Client: The target is the Spo0E like sporulation regulatory protein: MSSLSIVNKTQEIYPSSLEKIEKKRKQLFHTAKTYGIYAPETLRCSRELDLLIVEFQEKCLSVQIDS

The starting nanobody is: QVQLQESGGGLVQAGGSLRLSCAASGGISSIQLMAWFRQAPGKAREFAAGIFIRTGFADYEDSVKGRFTISRDNAKNTMYLQMNSLKPEDTAVYYCAALVNPGYYYSDPEKAFDYWGKGTQVTVSS

The two are predicted to dock like this:
């Protein structure tokens, strides 16, 4: 199963996951422009985004194993 | 522990280009953010560009935006700074820095980064 196919199937099963990632990416952009890239607010936002990406990757792995 | 080694500095004419490299080794999977700082003669070290390692989100100091591009080659664990349209004002020692643990903001940006390279000289002649 291709990486795109896994992502698409994962989105069907976990539909809010990519939406949360995109919303957090927009927040990261805004905090970086407002406070600077290494400000505490921006670093926290970046860590939250990293966690959402890891969580999504774990869901993709679950879909791959179950298929 | 993370080790950082810069290379690619040198002498270049105004309007020219250089590409700086920063090879990272050791506990590199723990790095959250990498950045280039620069220090001109008689001046404080200042942020130039940074990139979040997992996402690739990058940002730049206003004075270099549009001329400098930060990037990463994951296979080589190397960060790059492509510097185009160089000006004599870009003359500085360029330092690679890595931030491992996001924490509380520091008013001194040099304290926000956990690891530093030794620096590479960039000289832009008019």
């Amino acid at each position: 199963m291709s990486s795109l196919s896994i992502v698409n199937k994962t989105q069907e099963i976990y539909p809010s996951s990519l939406e949360k990632i995109e919303k957090k990416r927009k927040q990261l952009f805004h905090t970086a422009k407002t406070y600077g890239i290494y400000a505490p607010e921006t670093l926290r936002c970046s860590r939250e985004l990293d966690l959402l990406i890891v969580e999504f990757q774990e869901k993709c792995l679950s879909v791959q194993i179950d298929s | 522990q993370v080790q950082l080694q810069e290379s690619g500095g040198g002498l270049v004419q105004a309007g020219g280009s250089l590409r700086l490299s920063c090879a990272a080794s050791g506990g590199i999977s723990s790095i959250q953010l990498m950045a280039w700082f620069r220090q001109a003669p008689g001046k404080a070290r200042e942020f130039a560009a940074g990139i979040f390692i997992r996402t690739g989100f990058a940002d730049y100091e206003d004075s270099v935006k549009g001329r400098f591009t930060i990037s990463r080659d994951n296979a080589k664990n190397t960060m790059y700074l492509q510097m185009n349209s160089l000006k004599p004002e870009d003359t500085a020692v360029y330092y690679c820095a890595a931030l491992v643990n996001p924490g509380y903001y520091y008013s001194d940006p040099e304290k926000a980064f956990d690891y530093w390279g030794k620096g590479t000289q960039v000289t832009v002649s008019s």

Consultant: Every rise, fall or lack of change described here, like every structure, is computed rather than measured.

Client: Numbering sequentially along each chain, what does the nanobody candidate L33->Y + P102->Y do?

Consultant: Computed binding goes down sharply. In the starting design, L33 in CDR1 rests against target I37 and Y38, and P102 in CDR3 against target L43. The candidate has no reliable pose. Tyrosines may crowd these spots, but neither replacement can be singled out.

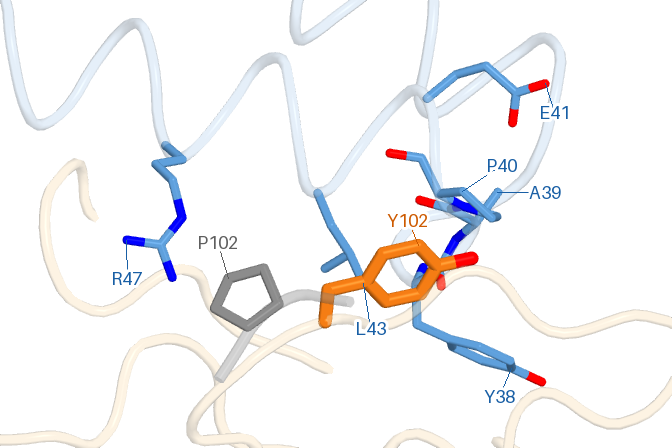
P102->Y overlaid on the earlier pose near target Y38, L43 and R47, with the old side chain gray, the new one orange and target residues blue. Dashes in these pictures mark polar contacts in a single prediction; a bond that most other predictions lack is treated as absent in the text.

Client: What about L33->F alone?

Consultant: That sends computed binding far down. Leucine's fit against target I37 and Y38 gives way to an uncertain placement. Phenylalanine is also hydrophobic, so the likely difficulty is its larger, rigid ring.

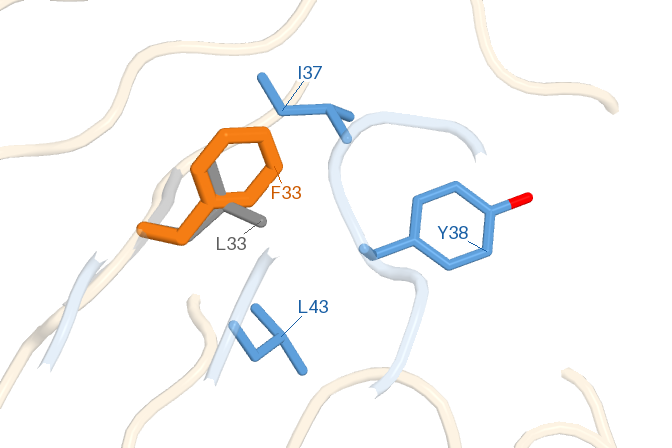
L33->F overlaid on the earlier pose beside target I37, Y38 and L43.

Client: And G50->Q, in CDR2?

Consultant: Computed binding drops steeply. G50 only grazes target I37, and with glutamine the binder cannot be placed reliably. Glycine has no side chain, so there may be little room to add one.

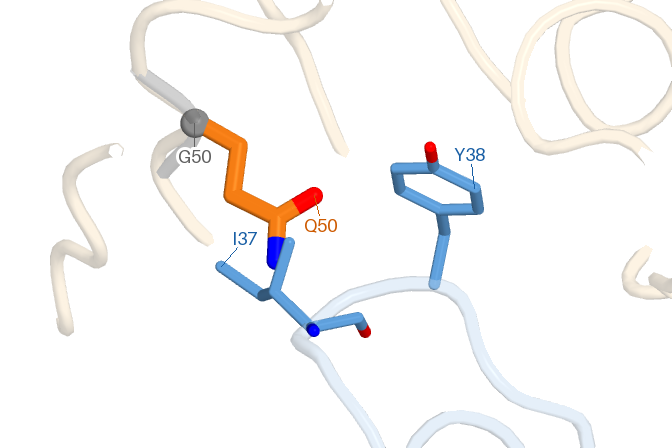
G50->Q superimposed on the earlier pose near target I37 and Y38.

Client: How does Q32->R + Y104->K fare?

Consultant: Computed binding goes up, making this the current lead. In CDR1, Q32 has no lasting target contact, whereas R32 hydrogen-bonds to the backbone of target L43 and lies against target R47, despite their like charges. Position 104 in CDR3 makes no steady contact before or after. Arginine's reach is a plausible explanation, though the replacements are not separated, and both carry forward.

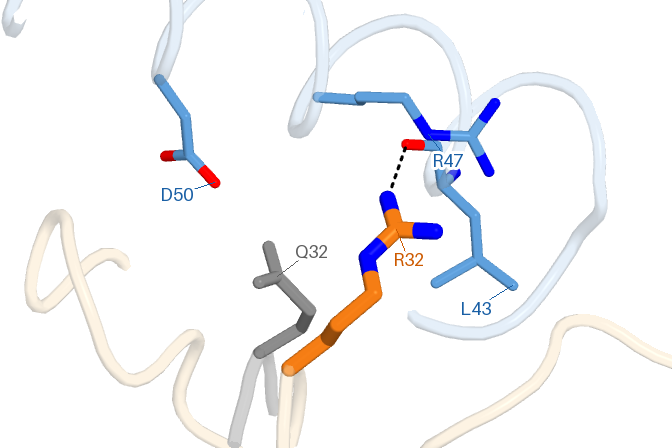
Q32->R with target L43, R47 and D50.

Client: What happens with Y106->N + A112->L, both in CDR3?

Consultant: There is a large fall in computed binding. In the current lead, Y106 covers target A39 and P40, and A112 sits against target Y38. No dependable pose emerges afterward. Asparagine may give up useful ring surface, leucine may overfill alanine's space, or both.

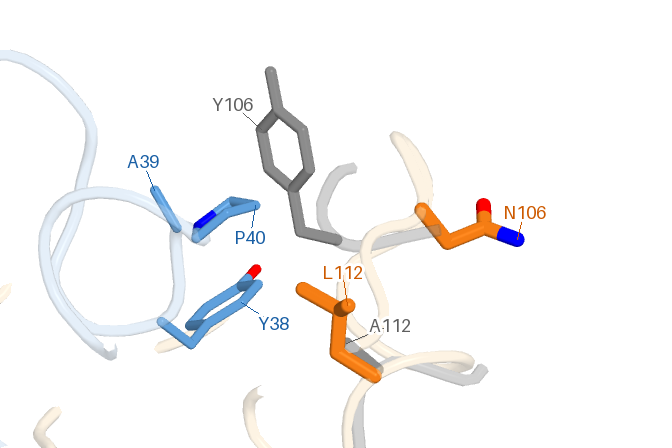
Y106->N + A112->L overlaid on the earlier pose near target Y38, A39 and P40.

Client: And R32->D + F57->Y?

Consultant: Computed binding goes far down. R32 engages target L43 and R47, while F57 in CDR2 meets the nonpolar patch of target L28, F29 and A32. The new contacts are uncertain. Aspartate may be too short and cannot donate arginine's hydrogen bond, and tyrosine's hydroxyl may suit that patch poorly.

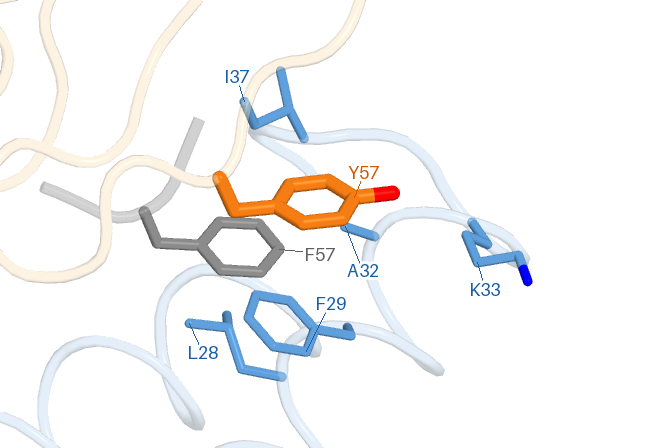
F57->Y with target L28, F29 and A32.

Client: What does R32->I do by itself?

Consultant: It lowers computed binding greatly, leaving no trustworthy pose. Isoleucine's short, branched side chain cannot hydrogen-bond to the backbone of target L43. This suggests that arginine's length and polar tip outweigh any repulsion from target R47.

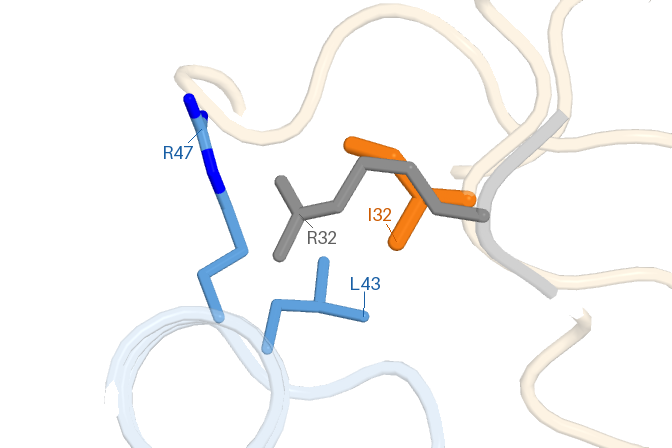
R32->I beside target L43 and R47.

Client: How about F57->Q?

Consultant: Down goes computed binding, by a wide margin. Phenylalanine lies against target L28, F29 and A32, while the glutamine candidate has no settled placement. A flexible, polar amide is probably a poor substitute for a ring on this greasy helical surface.

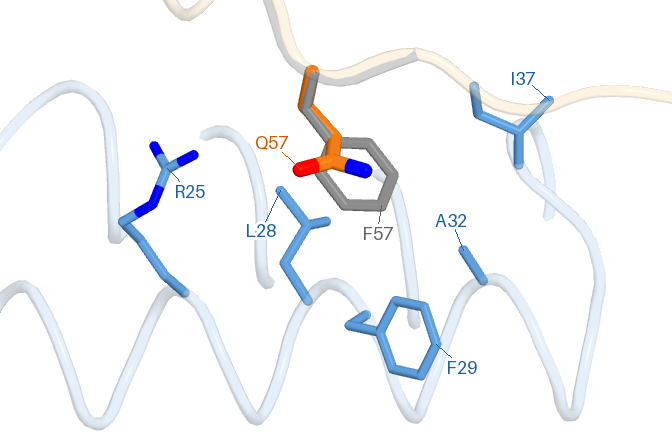
F57->Q superimposed on the earlier pose near target L28, F29 and A32.

Client: What comes of T55->S, in CDR2?

Consultant: Computed binding rises, and this becomes the current lead. Serine keeps threonine's contact with target L49, and its backbone gains a hydrogen bond to target R25. Binder R54 also picks up target I53. Dropping threonine's methyl group may let the loop settle more favorably while retaining the hydroxyl.

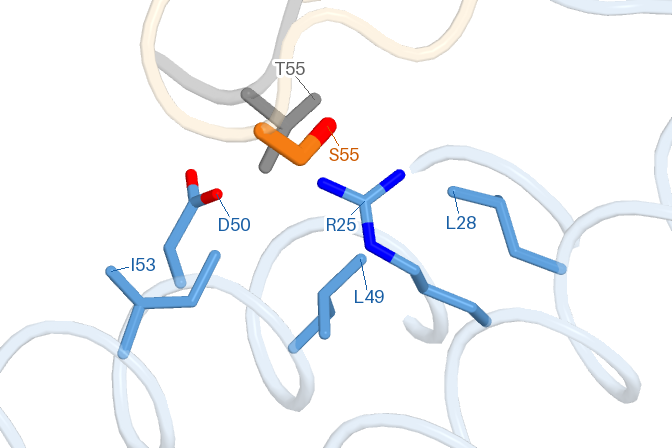
T55->S with target R25, L49 and I53.

Client: And D59->E + A112->E?

Consultant: Computed binding goes down. In CDR2, E59 touches target I37 just as D59 does, but E112 only brushes target Y38, which alanine packs against. Binder R32 gains packing with target R47, a contact that comes and goes between models. A charged group beside the target's tyrosine ring may be the cost, although E59 could contribute.

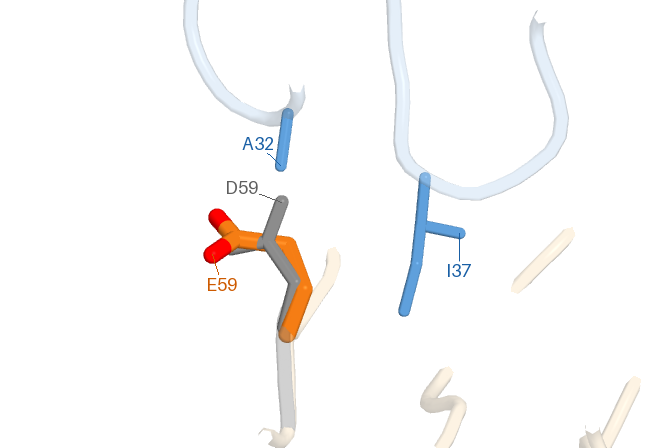
D59->E near target A32 and I37.

Client: What about F52->K + R54->F, both in CDR2?

Consultant: The pair takes computed binding far down. F52 nestles among target L28, I37, T42, L43 and S46, and R54 runs along target D50, I53 and V54. The candidate lacks a credible pose. Lysine would put a charge into a largely nonpolar site, and phenylalanine would remove one near acidic D50, so either could hurt.

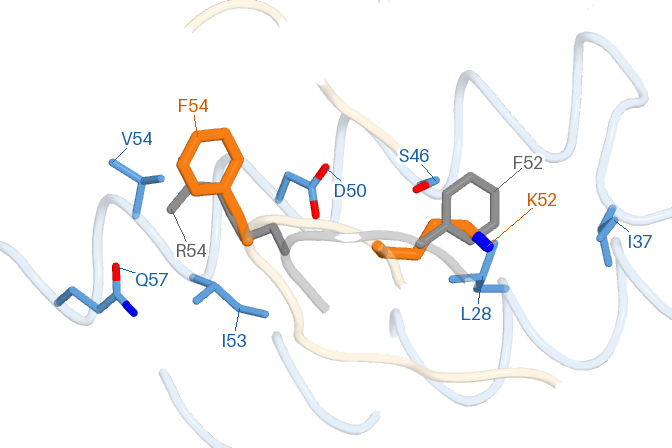
F52->K + R54->F with target L28, I37, S46, D50, I53 and V54.

Client: How does I51->P + L99->Y turn out?

Consultant: Computed binding falls heavily. I51 in CDR2 hardly reaches target I37, while L99 in CDR3 leans on target L43. With no reliable new pose, I can only infer that proline distorts the backbone next to binder F52, or that tyrosine is too bulky.

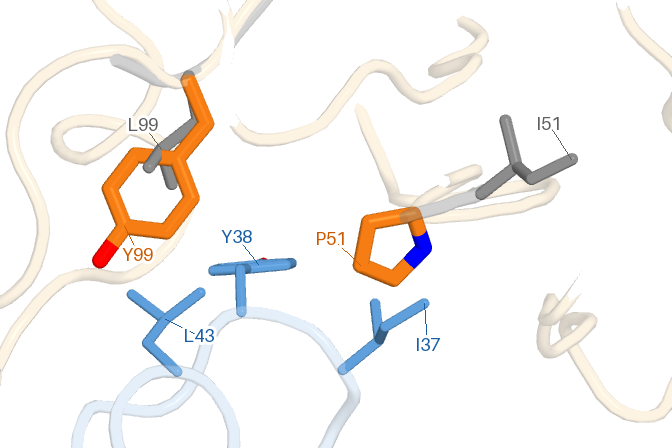
I51->P + L99->Y overlaid on the earlier pose near target I37, Y38 and L43.

Client: And L99->R + F113->R, in CDR3?

Consultant: Computed binding goes down a long way. L99 and F113 give target L43 and Y38, respectively, hydrophobic partners, and where the arginines would sit is unclear. Burying charges without counter-charges is generally costly, which may explain the result.

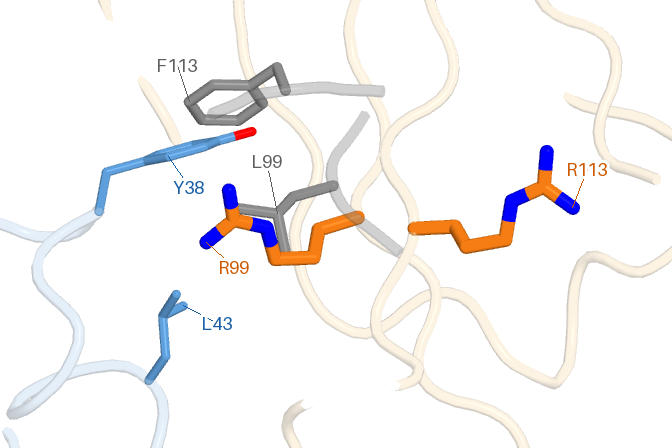
L99->R + F113->R with target Y38 and L43.

Client: What does I51->F + Y106->F give?

Consultant: A decrease in computed binding. Position 51 still just skims target I37, and F106 lies against target P40 as Y106 does. The contacts do not explain the loss, and the added bulk at 51 cannot be separated from the missing hydroxyl at 106.

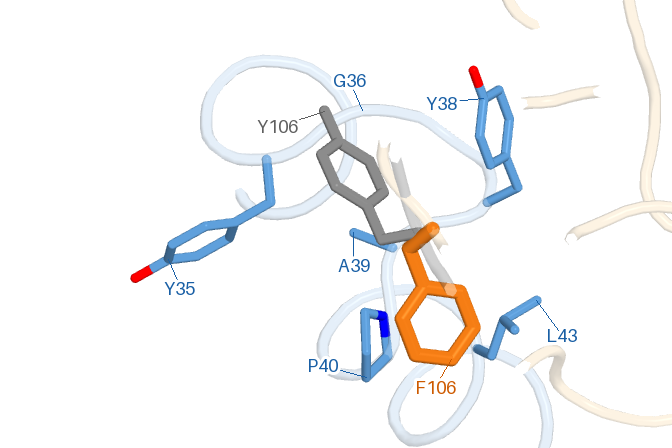
Y106->F near target Y38, A39 and P40.

Client: And F52->L + Y106->T?

Consultant: Computed binding drops a great deal. L52 keeps target L28, I37 and S46 but loses T42 and L43, and T106 lets go of target P40. Binder S55 also loses target R25 and L49, and binder R54 loses target V54. New contacts from binder F57 to target I37 and binder Y105 to target A39 evidently do not compensate. The smaller side chains seem to shift the wider interface.

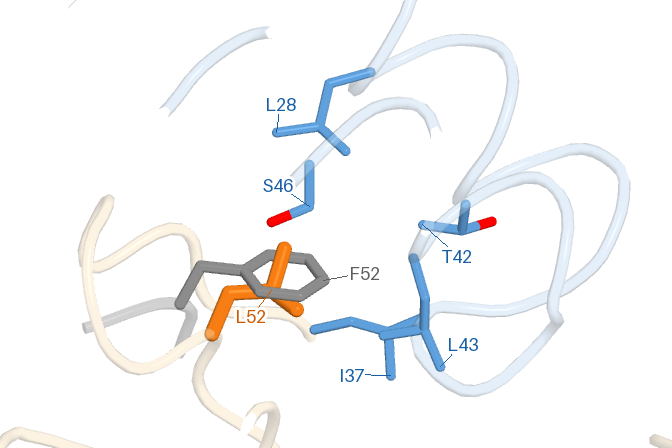
F52->L among target L28, I37, T42, L43 and S46.

Client: What about F52->I alone?

Consultant: Computed binding goes steeply down, and no convincing pose remains. Isoleucine is hydrophobic, but it probably cannot span the site from target L28 to L43 as the flat ring does. Size and shape appear to matter here.

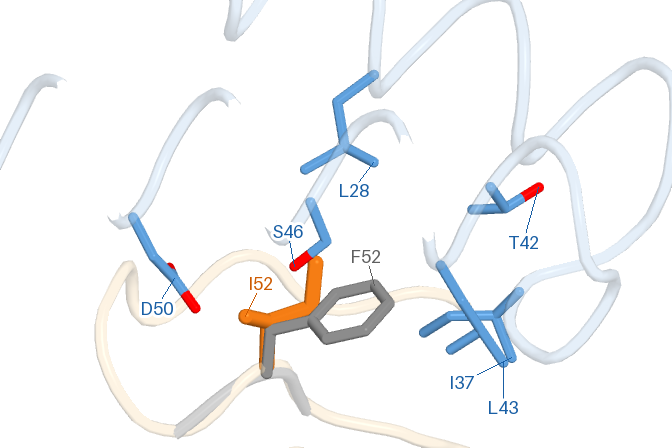
F52->I overlaid on the earlier pose among target L28, I37, T42, L43 and S46.

Client: How does N101->E + Y105->G, in CDR3, fare?

Consultant: It raises computed binding and becomes the current lead. Neither N101 nor Y105 holds a steady target contact. E101 now forms a salt bridge with target R47, and G105 lightly skirts target Y38, A39, P40 and L43. The backbone of binder P102 gains a hydrogen bond to target R47, and that of binder Y106 bonds to the backbone of target Y38. Glutamate supplies a complementary charge and glycine may let the loop approach, but their separate shares are unknown.

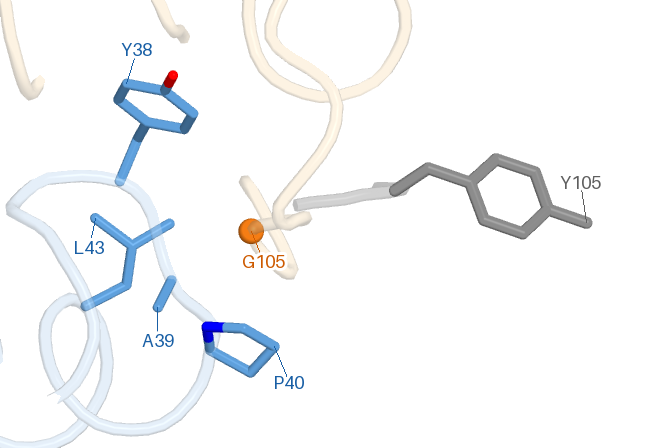
Y105->G near target Y38, A39, P40 and L43, with the old binder overlaid on the new pose.

Client: And S55->G?

Consultant: Computed binding falls sharply. S55 touches target L49 and bonds through its backbone to target R25, while the glycine candidate cannot be placed with confidence. Glycine could still make a backbone bond, so lost packing or extra loop flexibility is the likelier cause.

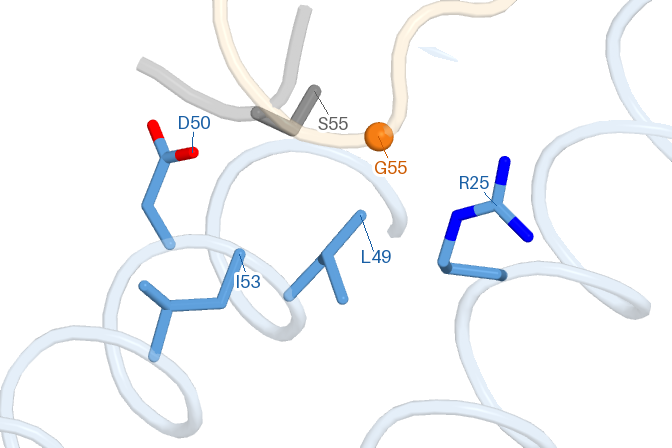
S55->G with target R25 and L49.

Client: What happens with G50->Y + R54->M?

Consultant: Computed binding goes far down. Y50 presses on target I37, which glycine only grazes, and M54 keeps arginine's contacts with target D50 and V54, without the positive charge. Binder L33 and F37 lose target Y38, and binder F52 loses target I37. Hydrogen bonds appear from binder R32 to target S46 and from the binder's S107 backbone to target Y38, while binder K65 nears the like-charged target K33. Tyrosine may wedge the surfaces apart, though the lost charge could also matter.

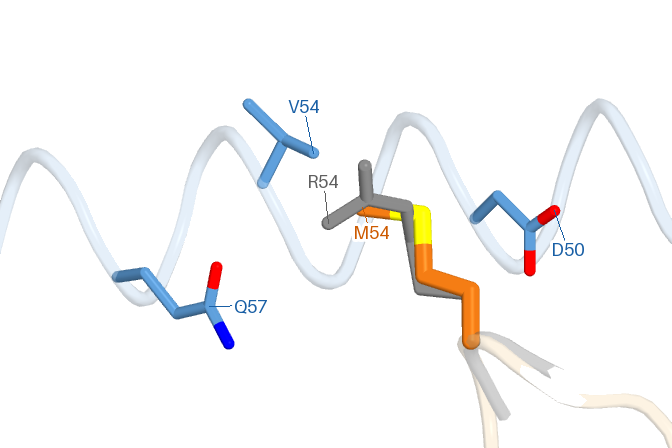
R54->M beside target D50, V54 and Q57.

Client: Which design comes out best overall?

Consultant: The one carrying Q32->R + T55->S + N101->E + Y104->K + Y105->G. Its computed binding is far above the starting design's, and its interface is confidently predicted: QVQLQESGGGLVQAGGSLRLSCAASGGISSIRLMAWFRQAPGKAREFAAGIFIRSGFADYEDSVKGRFTISRDNAKNTMYLQMNSLKPEDTAVYYCAALVEPGKGYSDPEKAFDYWGKGTQVTVSS

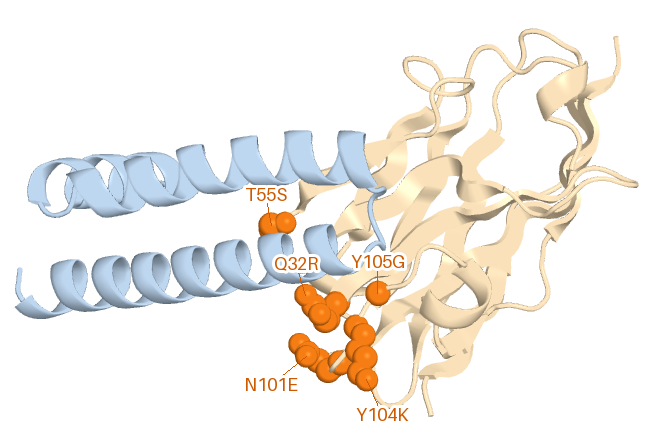
The whole final complex, with the target pale blue, the binder pale orange and side chains that differ from the start as orange spheres.

Client: So what does this target want from a binder?

Consultant: The predictions favor a closely fitted hydrophobic center. Binder L33, F37, F47, P109, A112 and F113 surround the target loop at I37 and Y38, and binder L99 meets target L43. Phenylalanine is favored at binder 52, bridging that loop and the helices, and at 57, against target L28, F29 and A32.

Around that center, they favor specific polar partners on the binder: arginine at 32 for the backbone of target L43, serine at 55 near target R25 and L49, and glutamate at 101 for target R47, together with glycine at 105. Binder R54 and Y106 stay, though neither is replaced alone.

They disfavor rings at binder 33, bulk at 50, aliphatic substitutes at 52, glycine at 55, and new charged or polar groups in the hydrophobic center.